# Mutating a nanobody against a polymerase nucleotidyl transferase domain-containing protein

The target is a polymerase nucleotidyl transferase domain-containing protein, or possibly one domain of it: MKSEFVKKTDPLKKAIEIIIRSVDPEKIILFGSRARGDHKKESDYDICIIKKGVSHRRKVAQQIYRFLYGMGAPVDIIVETPEKFEELKDNPFMIYKEISKFGKVVYEK

The starting nanobody, numbered sequentially along its chain, is: EVQLVESGGGLVQPGGSLRLSCAASGFTFRNAIMGWFRQAPGQEREFVALINGYDGEIDYSDSAKGRFTISRDNAKNTVYLQMNSLKPEDTGVYFCAAIKILLPSRDADDVDYWGQGTQVTVSS

Co-folded model of the target and the binder:
């Protein structure tokens, strides 16, 4: 017997839960087309993770990707410290301005 | 430590009104989605109302719409439920709910923190 209704599990909610357990972040921000509302059903979830004290951002992102990839949702991750995010959020040539301007905070500690 | 403390329940006649309050502590209240669920004897907790912290958007169950009003006071870390035109079917324990992941949901399983509940009894 196949389940006719899988309990509604928002891929974004699942991703947020995994991120919280994995790195205990200060803030999680959804950005890109899904935050602006011009996405398609198959669009990636663009997620910025704000975490204090991260010295190896790529390593942390890689660890998170491994857990998220198994869930089957297309997720792109940026990991940043609060200090660096504040420094870069007003730079018009950086993605952090888009995140700051159009992002939706989906979790804050 | 997160705490949600409800108050304002009681016994009221059909057609009457009650105002529930929920004082919150131990988390960033202004960002959280706050709400109310209720539970009648022998039944599961059911959604009553939610209010977003970010944009203030409100969602009501069909049974609450038009009779109940949810509001929040971020300065007091308190969420309220004004219940008017109460019916015997509204009888139950009312629980304050907090959702920390800022994606609104009517599903009780998505609630992160619950209060202890306050009894509302609507009877002649």
């Amino acid at each position: 017997m196949k389940s006719e209704f899988v309990k509604k599990t928002d891929p974004l909610k699942k991703a947020i839960e995994i991120i919280i357990r994995s790195v205990d972040p200060e803030k999680i921000i959804l950005f890109g087309s899904r935050a602006r509302g011009d996405h398609k059903k198959e669009s990636d979830y663009d997620i910025c993770i704000i975490k204090k004290g991260v010295s190896h951002r790529r390593k942390v992102a890689q660890q998170i990707y491994r857990f998220l990839y198994g869930m089957g949702a297309p997720v792109d991750i940026i990991v940043e410290t609060p200090e660096k995010f504040e420094e870069l959020k007003d730079n018009p040539f950086m993605i952090y301005k888009e995140i700051s301007k159009f992002g939706k905070v989906v979790y804050e500690k | 430590e997160v705490q949600l403390v409800e108050s304002g329940g009681g016994l009221v006649q059909p057609g009457g009104s009650l105002r529930l309050s929920c004082a919150a502590s131990g988390f960033t209240f202004r960002n959280a989605i706050m709400g109310w669920f209720r539970q009648a004897p022998g039944q599961e907790r059911e959604f009553v109302a939610l209010i977003n912290g970010y944009d203030g958007e409100i969602d009501y169950s069909d049974s609450a719409k038009g009779r109940f009003t949810i509001s929040r006071d971020n300065a007091k870390n308190t969420v309220y439920l004004q219940m008017n035109s109460l019916k015997p079917e509204d009888t139950g324990v009312y629980f304050c709910a907090a959702i920390k992941i800022l994606l609104p949901s009517r599903d009780a399983d998505d609630v992160d923190y619950w209060g202890q509940g306050t009894q509302v009894t609507v009877s002649s």

Everything said here about structures and binding comes from computed predictions, and none of it has been measured.

1. What happens if we make the mutation Lys100→Arg in the nanobody's third binding loop, CDR3? The design ranks about the same as the starting sequence. Arginine keeps the positive charge of lysine and spreads it over a flat group with more hydrogen bond donors. With either residue, however, the nanobody cannot be placed reliably on the target, so there are no contacts to compare. The starting sequence remains the best design so far.

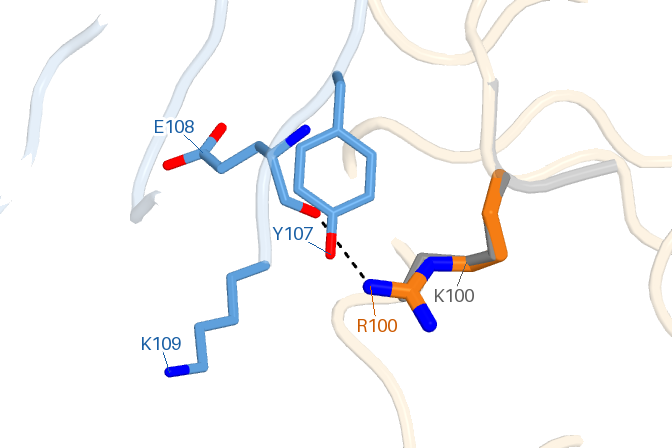
Lys100→Arg is shown with the old side chain in gray, the new one in orange, and target residues Tyr107, Glu108 and Lys109 in blue. The close-ups each come from a single predicted structure, whose polar contacts are dashed; the text counts only contacts that most of the models share.

2. How does Thr28→Arg, in the nanobody's CDR1, compare with the start? It is a better predicted binder, and the nanobody now takes up a defined position on the target. The long arginine side chain only grazes the target's Lys109. Both residues are positively charged, so this is no salt bridge, and the contact does not explain the gain. Arg28 is carried forward as part of the best design so far.

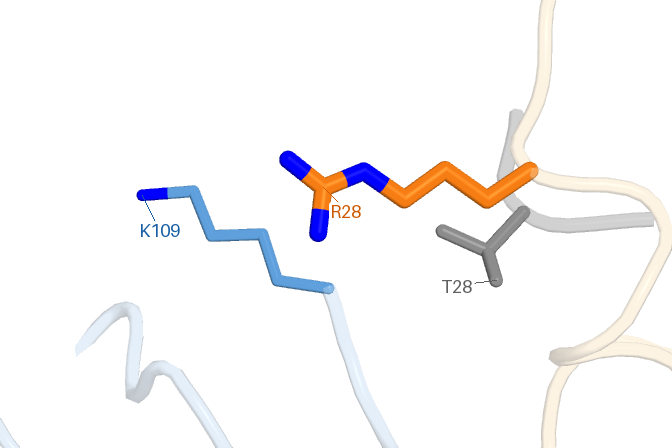
Thr28→Arg is shown with the target's Lys109.

3. What would you expect from Tyr54→Trp, which exchanges one aromatic residue for another in CDR2? This design ranks far lower than the best design so far. Tyr54 rests against the target's Val105 and Glu108 and forms a hydrogen bond with that glutamate, whereas with tryptophan the binding arrangement becomes uncertain. Tryptophan has a larger ring system and no hydroxyl, so it may be unable to supply both the fit and the hydrogen bond in the same space. Tyr54 stays.

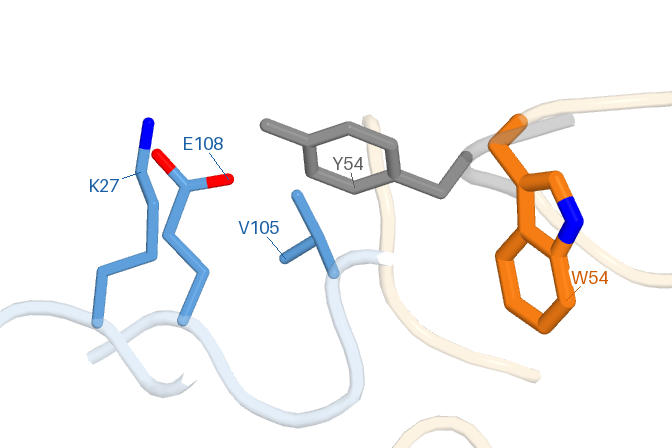
Tyr54→Trp is shown with target residues Lys27, Val105 and Glu108.

4. How does Leu102→Trp in CDR3 fare? It is predicted to diminish binding greatly. Leu102 lies against Val105 and Val106 in a strand of the target, and its backbone forms a hydrogen bond with the backbone of Val106. With tryptophan, no dependable complex emerges. A bond between backbones holds two chains close together and limits where a side chain can go, so a plausible reading is that this site is sensitive to shape. The leucine is kept.

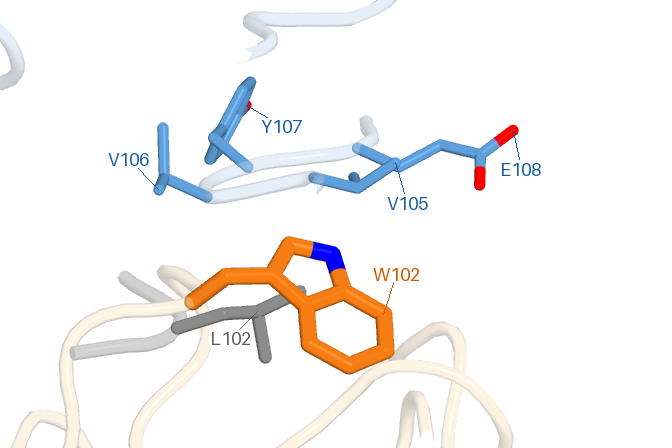
Leu102→Trp is laid onto the earlier design's pose, with target residues Val105, Val106, Tyr107 and Glu108.

5. And what of tryptophan one position earlier in the loop, Ile101→Trp? The result is a poorer predicted binder, though the drop is smaller than at position 102. Ile101 meets Ile16 and Ile20 on a target helix, a natural pairing of branched, oily side chains. Once tryptophan replaces it, the nanobody has no clear position. Tryptophan is also hydrophobic, but its broad, rigid rings may mesh less well with those isoleucines. Ile101 remains.

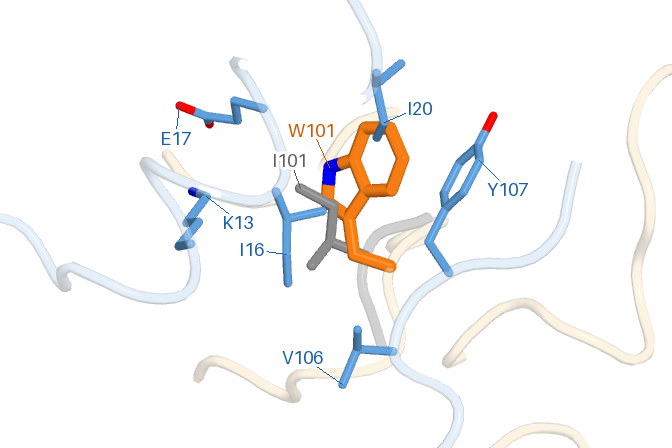
Ile101→Trp is laid onto the earlier design's pose, with target residues including Lys13, Ile16, Glu17 and Ile20.

6. What does Tyr54→Val, which puts a small branched side chain into CDR2, do to the prediction? The design ranks far lower and is set aside. Tyrosine's contacts with the target's Val105 and Glu108 give way to a complex too uncertain to interpret. Valine has a short reach and no side-chain group for hydrogen bonding. Taken with the tryptophan result, this suggests that hydrophobic character alone is not enough at position 54.

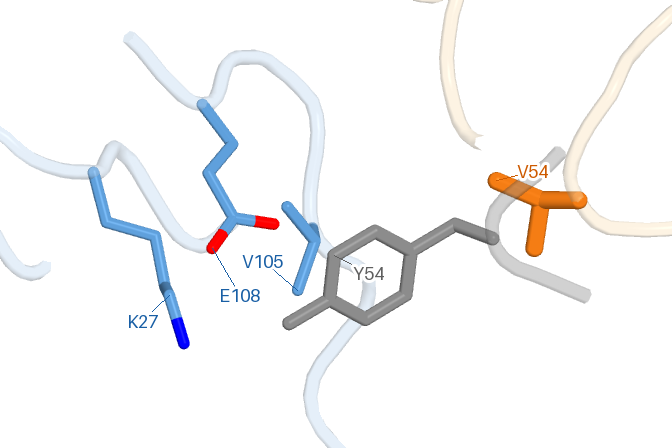
Tyr54→Val is shown with target residues Lys27, Val105 and Glu108.

7. Where does Leu102→His rank? It falls far below the best design so far. Leucine offers a nonpolar surface to the target's Val105 and Val106, while histidine brings a flat, polar ring and leaves the nanobody without a settled placement. Burying ring nitrogens against valines would cost them their hydrogen bonds to water, which may add to a mismatch in shape. The mutation is not kept.

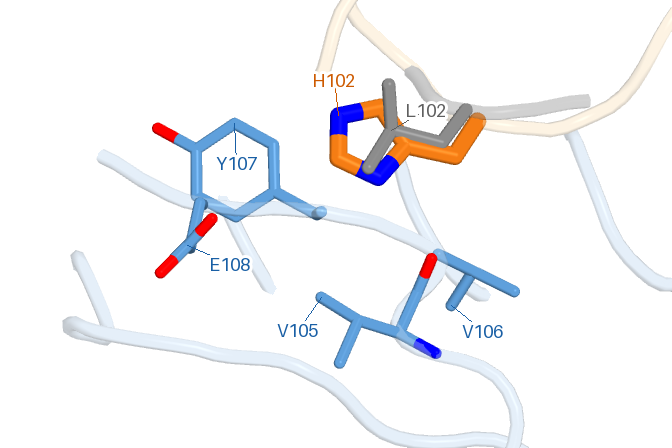
Leu102→His is shown with target residues Val105, Val106, Tyr107 and Glu108.

8. What follows if Tyr54→Asp brings a negative charge into CDR2? The mutation is predicted to diminish binding and is dropped. The ring that met the target's Val105 and Glu108 is gone, and the model no longer supports a definite interface. Aspartate is short and carries the same charge as Glu108, so it seems an unlikely substitute for tyrosine's hydrogen bond. Even so, it costs less than tryptophan or valine, a difference the contacts do not explain.

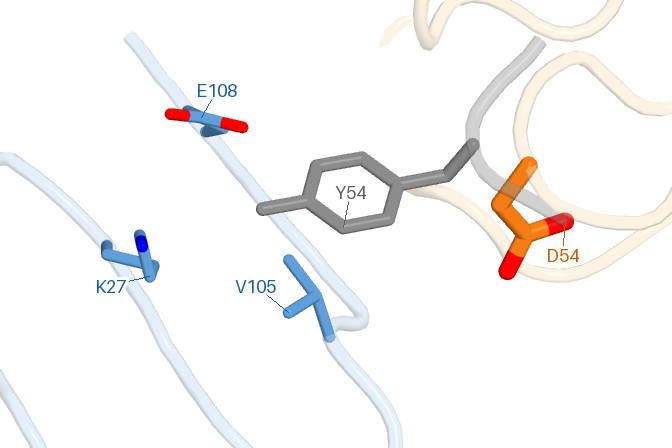
Tyr54→Asp is shown with target residues Lys27, Val105 and Glu108.

9. How does a wholly nonpolar ring behave in CDR3, as in Leu102→Phe? This is a much poorer predicted binder. Where leucine sits against the target's Val105 and Val106, the phenylalanine design finds no reliable position. Polarity cannot be the objection here. More likely, a flat aromatic ring cannot reproduce the fit of leucine's forked tip beside the target strand, and Leu102 stays.

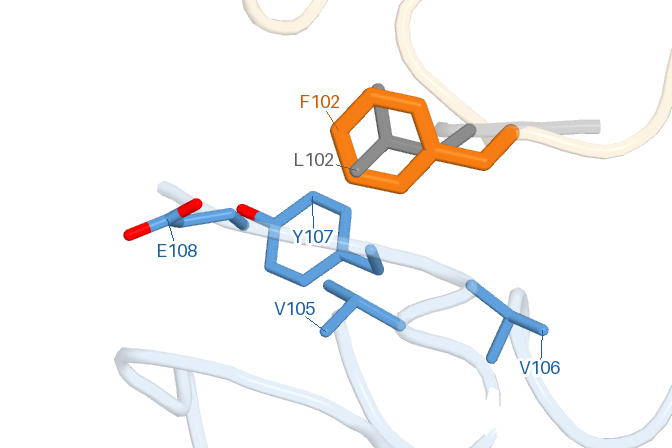
Leu102→Phe is shown with target residues Val105, Val106, Tyr107 and Glu108.

10. What about Leu102→Asn, whose side chain branches at the same point as leucine's? It ranks far lower and is discarded. The complex becomes uncertain, so neither the contact with the target's valines nor the backbone bond to its Val106 can be confirmed. Asparagine ends in a planar, polar amide where leucine has two methyl groups. A roughly similar outline therefore appears insufficient when the surface chemistry changes.

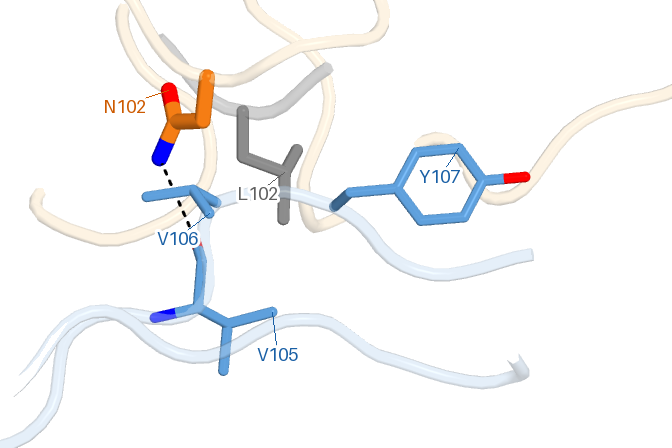
Leu102→Asn is shown with target residues Val105, Val106 and Tyr107.

11. What is the effect of Leu102→Val, which keeps a branched hydrocarbon side chain? It is predicted to diminish binding sharply. The defined arrangement of leucine along the target's Val105 and Val106 is lost, with no trustworthy alternative. Valine is one carbon smaller and branches right beside the backbone, so it may fall short of the surface that leucine covers. The best design so far is unchanged.

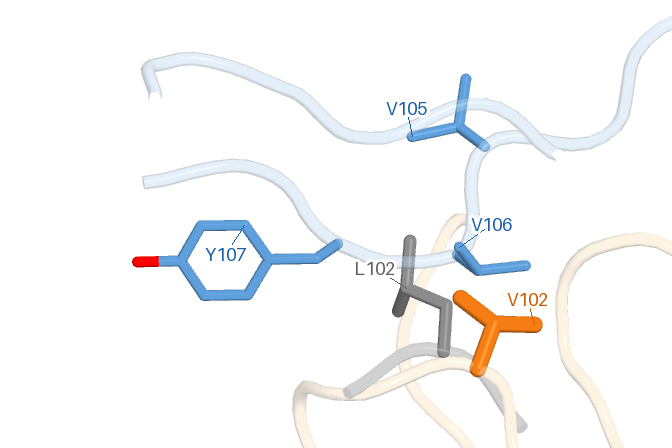
Leu102→Val is shown with target residues Val105, Val106 and Tyr107.

12. Turning to CDR1, what would you predict for Asn31→Asp? The design is a far poorer predicted binder. Asn31 lies against the target's Glu108 and hydrogen bonds to the backbone of Glu108 and Lys109; with aspartate, the nanobody's placement is unresolved. The two side chains are almost the same size, but asparagine can donate hydrogen bonds and charged aspartate cannot. Losing that donor, adding a negative charge beside Glu108, or both could account for the result. Asn31 is retained.

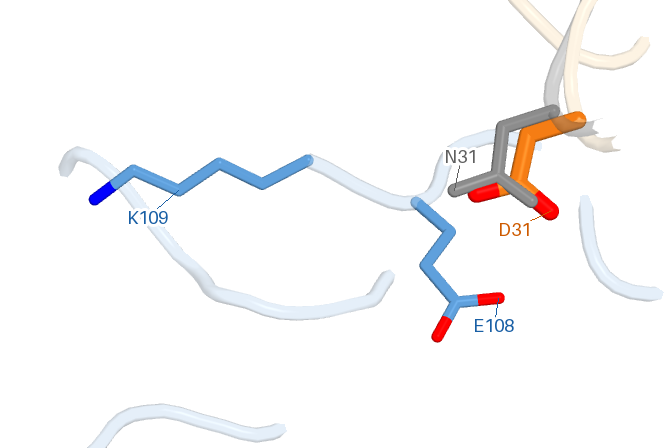
Asn31→Asp is laid onto the earlier design's pose, with target residues Glu108 and Lys109.

13. How does the nanobody respond to Leu102→Tyr? It ranks much lower than the best design so far. Leucine's contacts with the target's Val105 and Val106 give way to an ill-defined complex. Tyrosine has a hydroxyl that could in principle form a new hydrogen bond, but it fares like the other rings tested here, which supports the inference that their shape is unsuitable. The mutation is left behind.

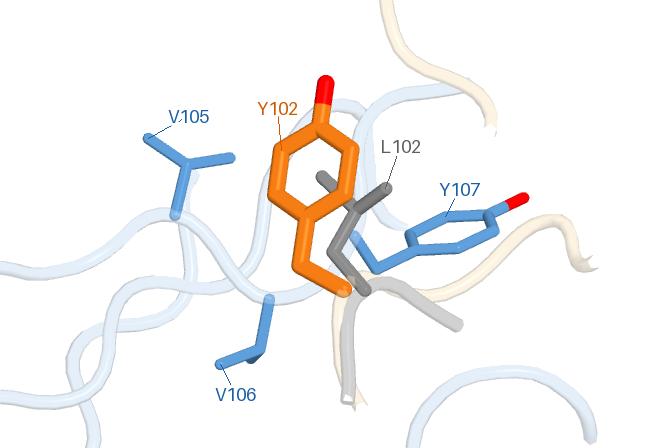
Leu102→Tyr is laid onto the earlier design's pose, with target residues Val105, Val106 and Tyr107.

14. What happens with the flexible side chain of Leu102→Met? Predicted binding is greatly diminished. Methionine is hydrophobic, close to leucine in volume and often a mild replacement for it, yet this design has no dependable seat on the target strand. Perhaps the fit against the target's Val105 and Val106 relies on leucine's branch, or a more mobile chain costs more to hold still. Leucine remains in place.

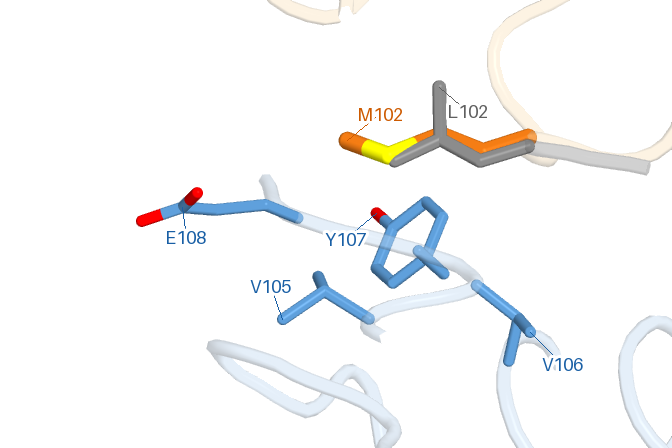
Leu102→Met is shown with target residues Val105, Val106, Tyr107 and Glu108.

15. What comes of Ile99→Leu, an exchange of isomers near the start of CDR3? The design ranks far lower. Ile99 has no consistent contact with the target, and still the position of the whole nanobody becomes uncertain when leucine replaces it. The contacts offer no explanation. One possibility is that isoleucine helps shape the loop that presents Ile101 and Leu102 to the target. Ile99 is kept.

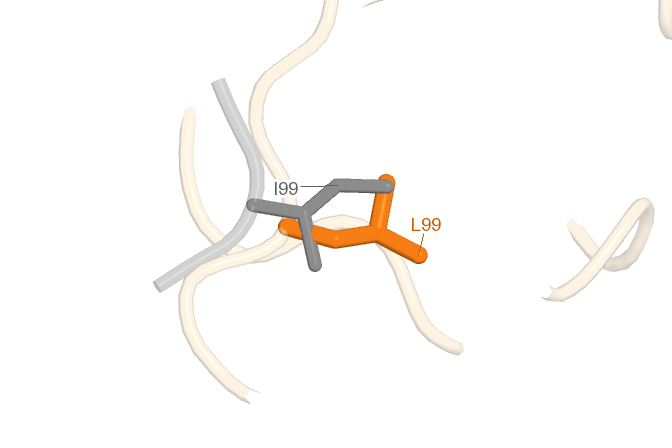
Ile99→Leu is shown with no target residue close enough to be drawn.

16. Where does Leu102→Ala, which trims the side chain to a methyl group, leave the design? It becomes a much poorer predicted binder, with no well-defined interface, and is set aside. Alanine keeps the backbone atoms that bond to the target's Val106, but has little side chain to lay against that residue or Val105. This suggests that the backbone bond needs the support of a closely fitting side chain.

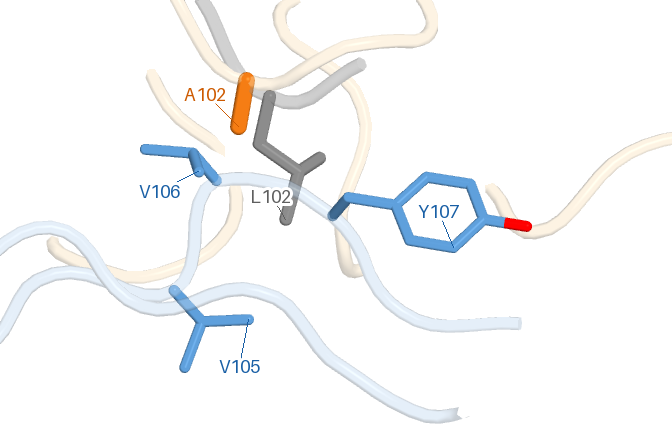
Leu102→Ala is shown with target residues Val105, Val106 and Tyr107.

17. What would you expect from Pro104→Leu, further along CDR3? It is predicted to boost binding greatly. Neither the proline nor the leucine makes lasting contact with the target, but the nanobody's Leu102 now reaches the target's Tyr107 as well as Val105 and Val106. Proline's ring restricts the backbone, so replacing it may let the loop settle more fully along the target strand, although that indirect mechanism is an inference. The best design so far now carries Thr28→Arg/Pro104→Leu.

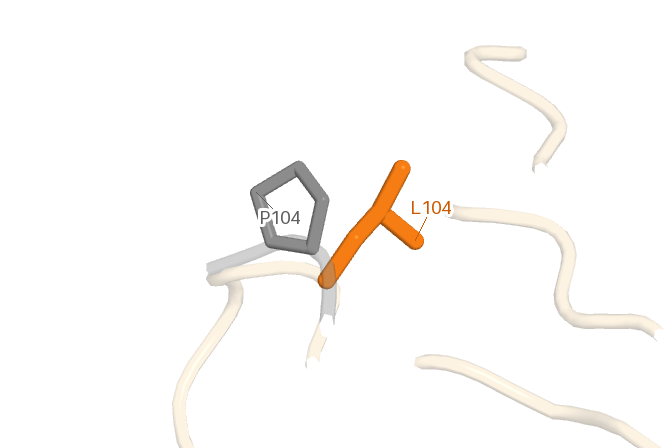
Pro104→Leu is shown with no target residue near enough to be drawn.

18. What does a charge reversal in the nanobody's CDR3, Asp109→Arg, do to this design? The ranking is essentially unchanged. Asp109 forms a salt bridge with Lys7 in a target loop, whereas arginine only brushes that lysine. Exposed salt bridges often contribute little because water competes for both charges, and that may be the case here. With no clear gain, the best design so far keeps Asp109.

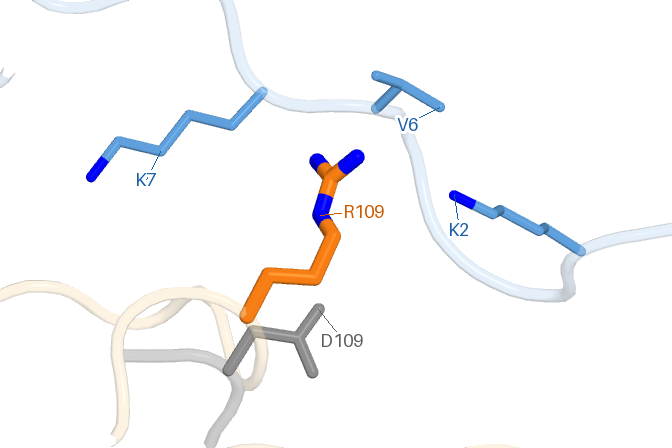
Asp109→Arg is shown with target residues Lys2, Val6 and Lys7.

19. How does Tyr54→Asp fare now that the nanobody carries Leu104? It ranks lower than the best design so far. Tyrosine lies against the target's Val105 and Glu108 and hydrogen bonds to the glutamate, while aspartate keeps no regular contact with the target. Its short reach and negative charge are again plausible causes, and the change in CDR3 does not appear to make this CDR2 contact dispensable. Tyr54 stays.

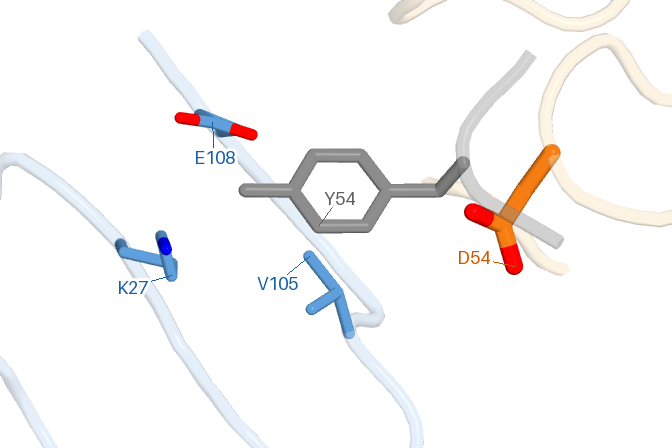
Tyr54→Asp is shown with target residues Lys27, Val105 and Glu108.

The best design overall is Thr28→Arg/Pro104→Leu. It is a far better predicted binder than the starting nanobody, though its interface is modelled with only moderate confidence.

Its sequence is: EVQLVESGGGLVQPGGSLRLSCAASGFRFRNAIMGWFRQAPGQEREFVALINGYDGEIDYSDSAKGRFTISRDNAKNTVYLQMNSLKPEDTGVYFCAAIKILLLSRDADDVDYWGQGTQVTVSS

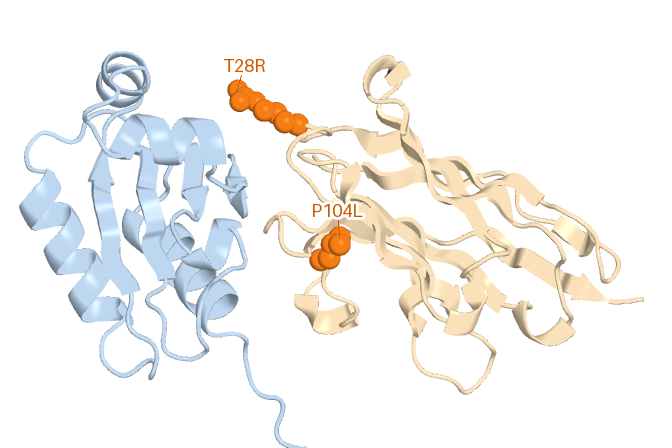
The whole final complex is shown with the target in pale blue, the nanobody in pale orange, and the side chains changed by Thr28→Arg/Pro104→Leu as orange spheres.

What, then, does this target want from a binder? The predictions favor a run of branched hydrophobic residues in CDR3 that spans a target helix and strand. The nanobody's Ile101 meets Ile16, Glu17 and Ile20 on the helix. Its Leu102 lies along Val105, Val106 and Tyr107 on the strand, with a backbone hydrogen bond to Val106. Its Leu103 touches both elements, at Leu12, Lys13, Ile16 and Val106, though no mutation tests its importance.

Around that core, the predictions favor a neutral amide at nanobody position 31, bonding to the backbone of the target's Glu108 and Lys109, and a tyrosine at position 54, meeting the target's Val105 and Glu108. The nanobody's Asp107 and Asp109 pair with the target's Lys7, and its Asp110 pairs with the target's Lys13 while lying near the like-charged Glu17. Of these aspartates only Asp109 is tested, and its charge appears dispensable. Residues with little or no target contact matter too: the predictions prefer arginine to threonine at nanobody position 28 and, strongly, leucine to proline at 104 and isoleucine to leucine at 99.

The changes to avoid in the nanobody, on these predictions, are tryptophan at 101, aspartate at 31, and tryptophan, valine or aspartate at 54. Most consistently, they favor keeping leucine at 102, where every replacement tested, whether larger, smaller, more polar or more flexible, is a far poorer predicted binder.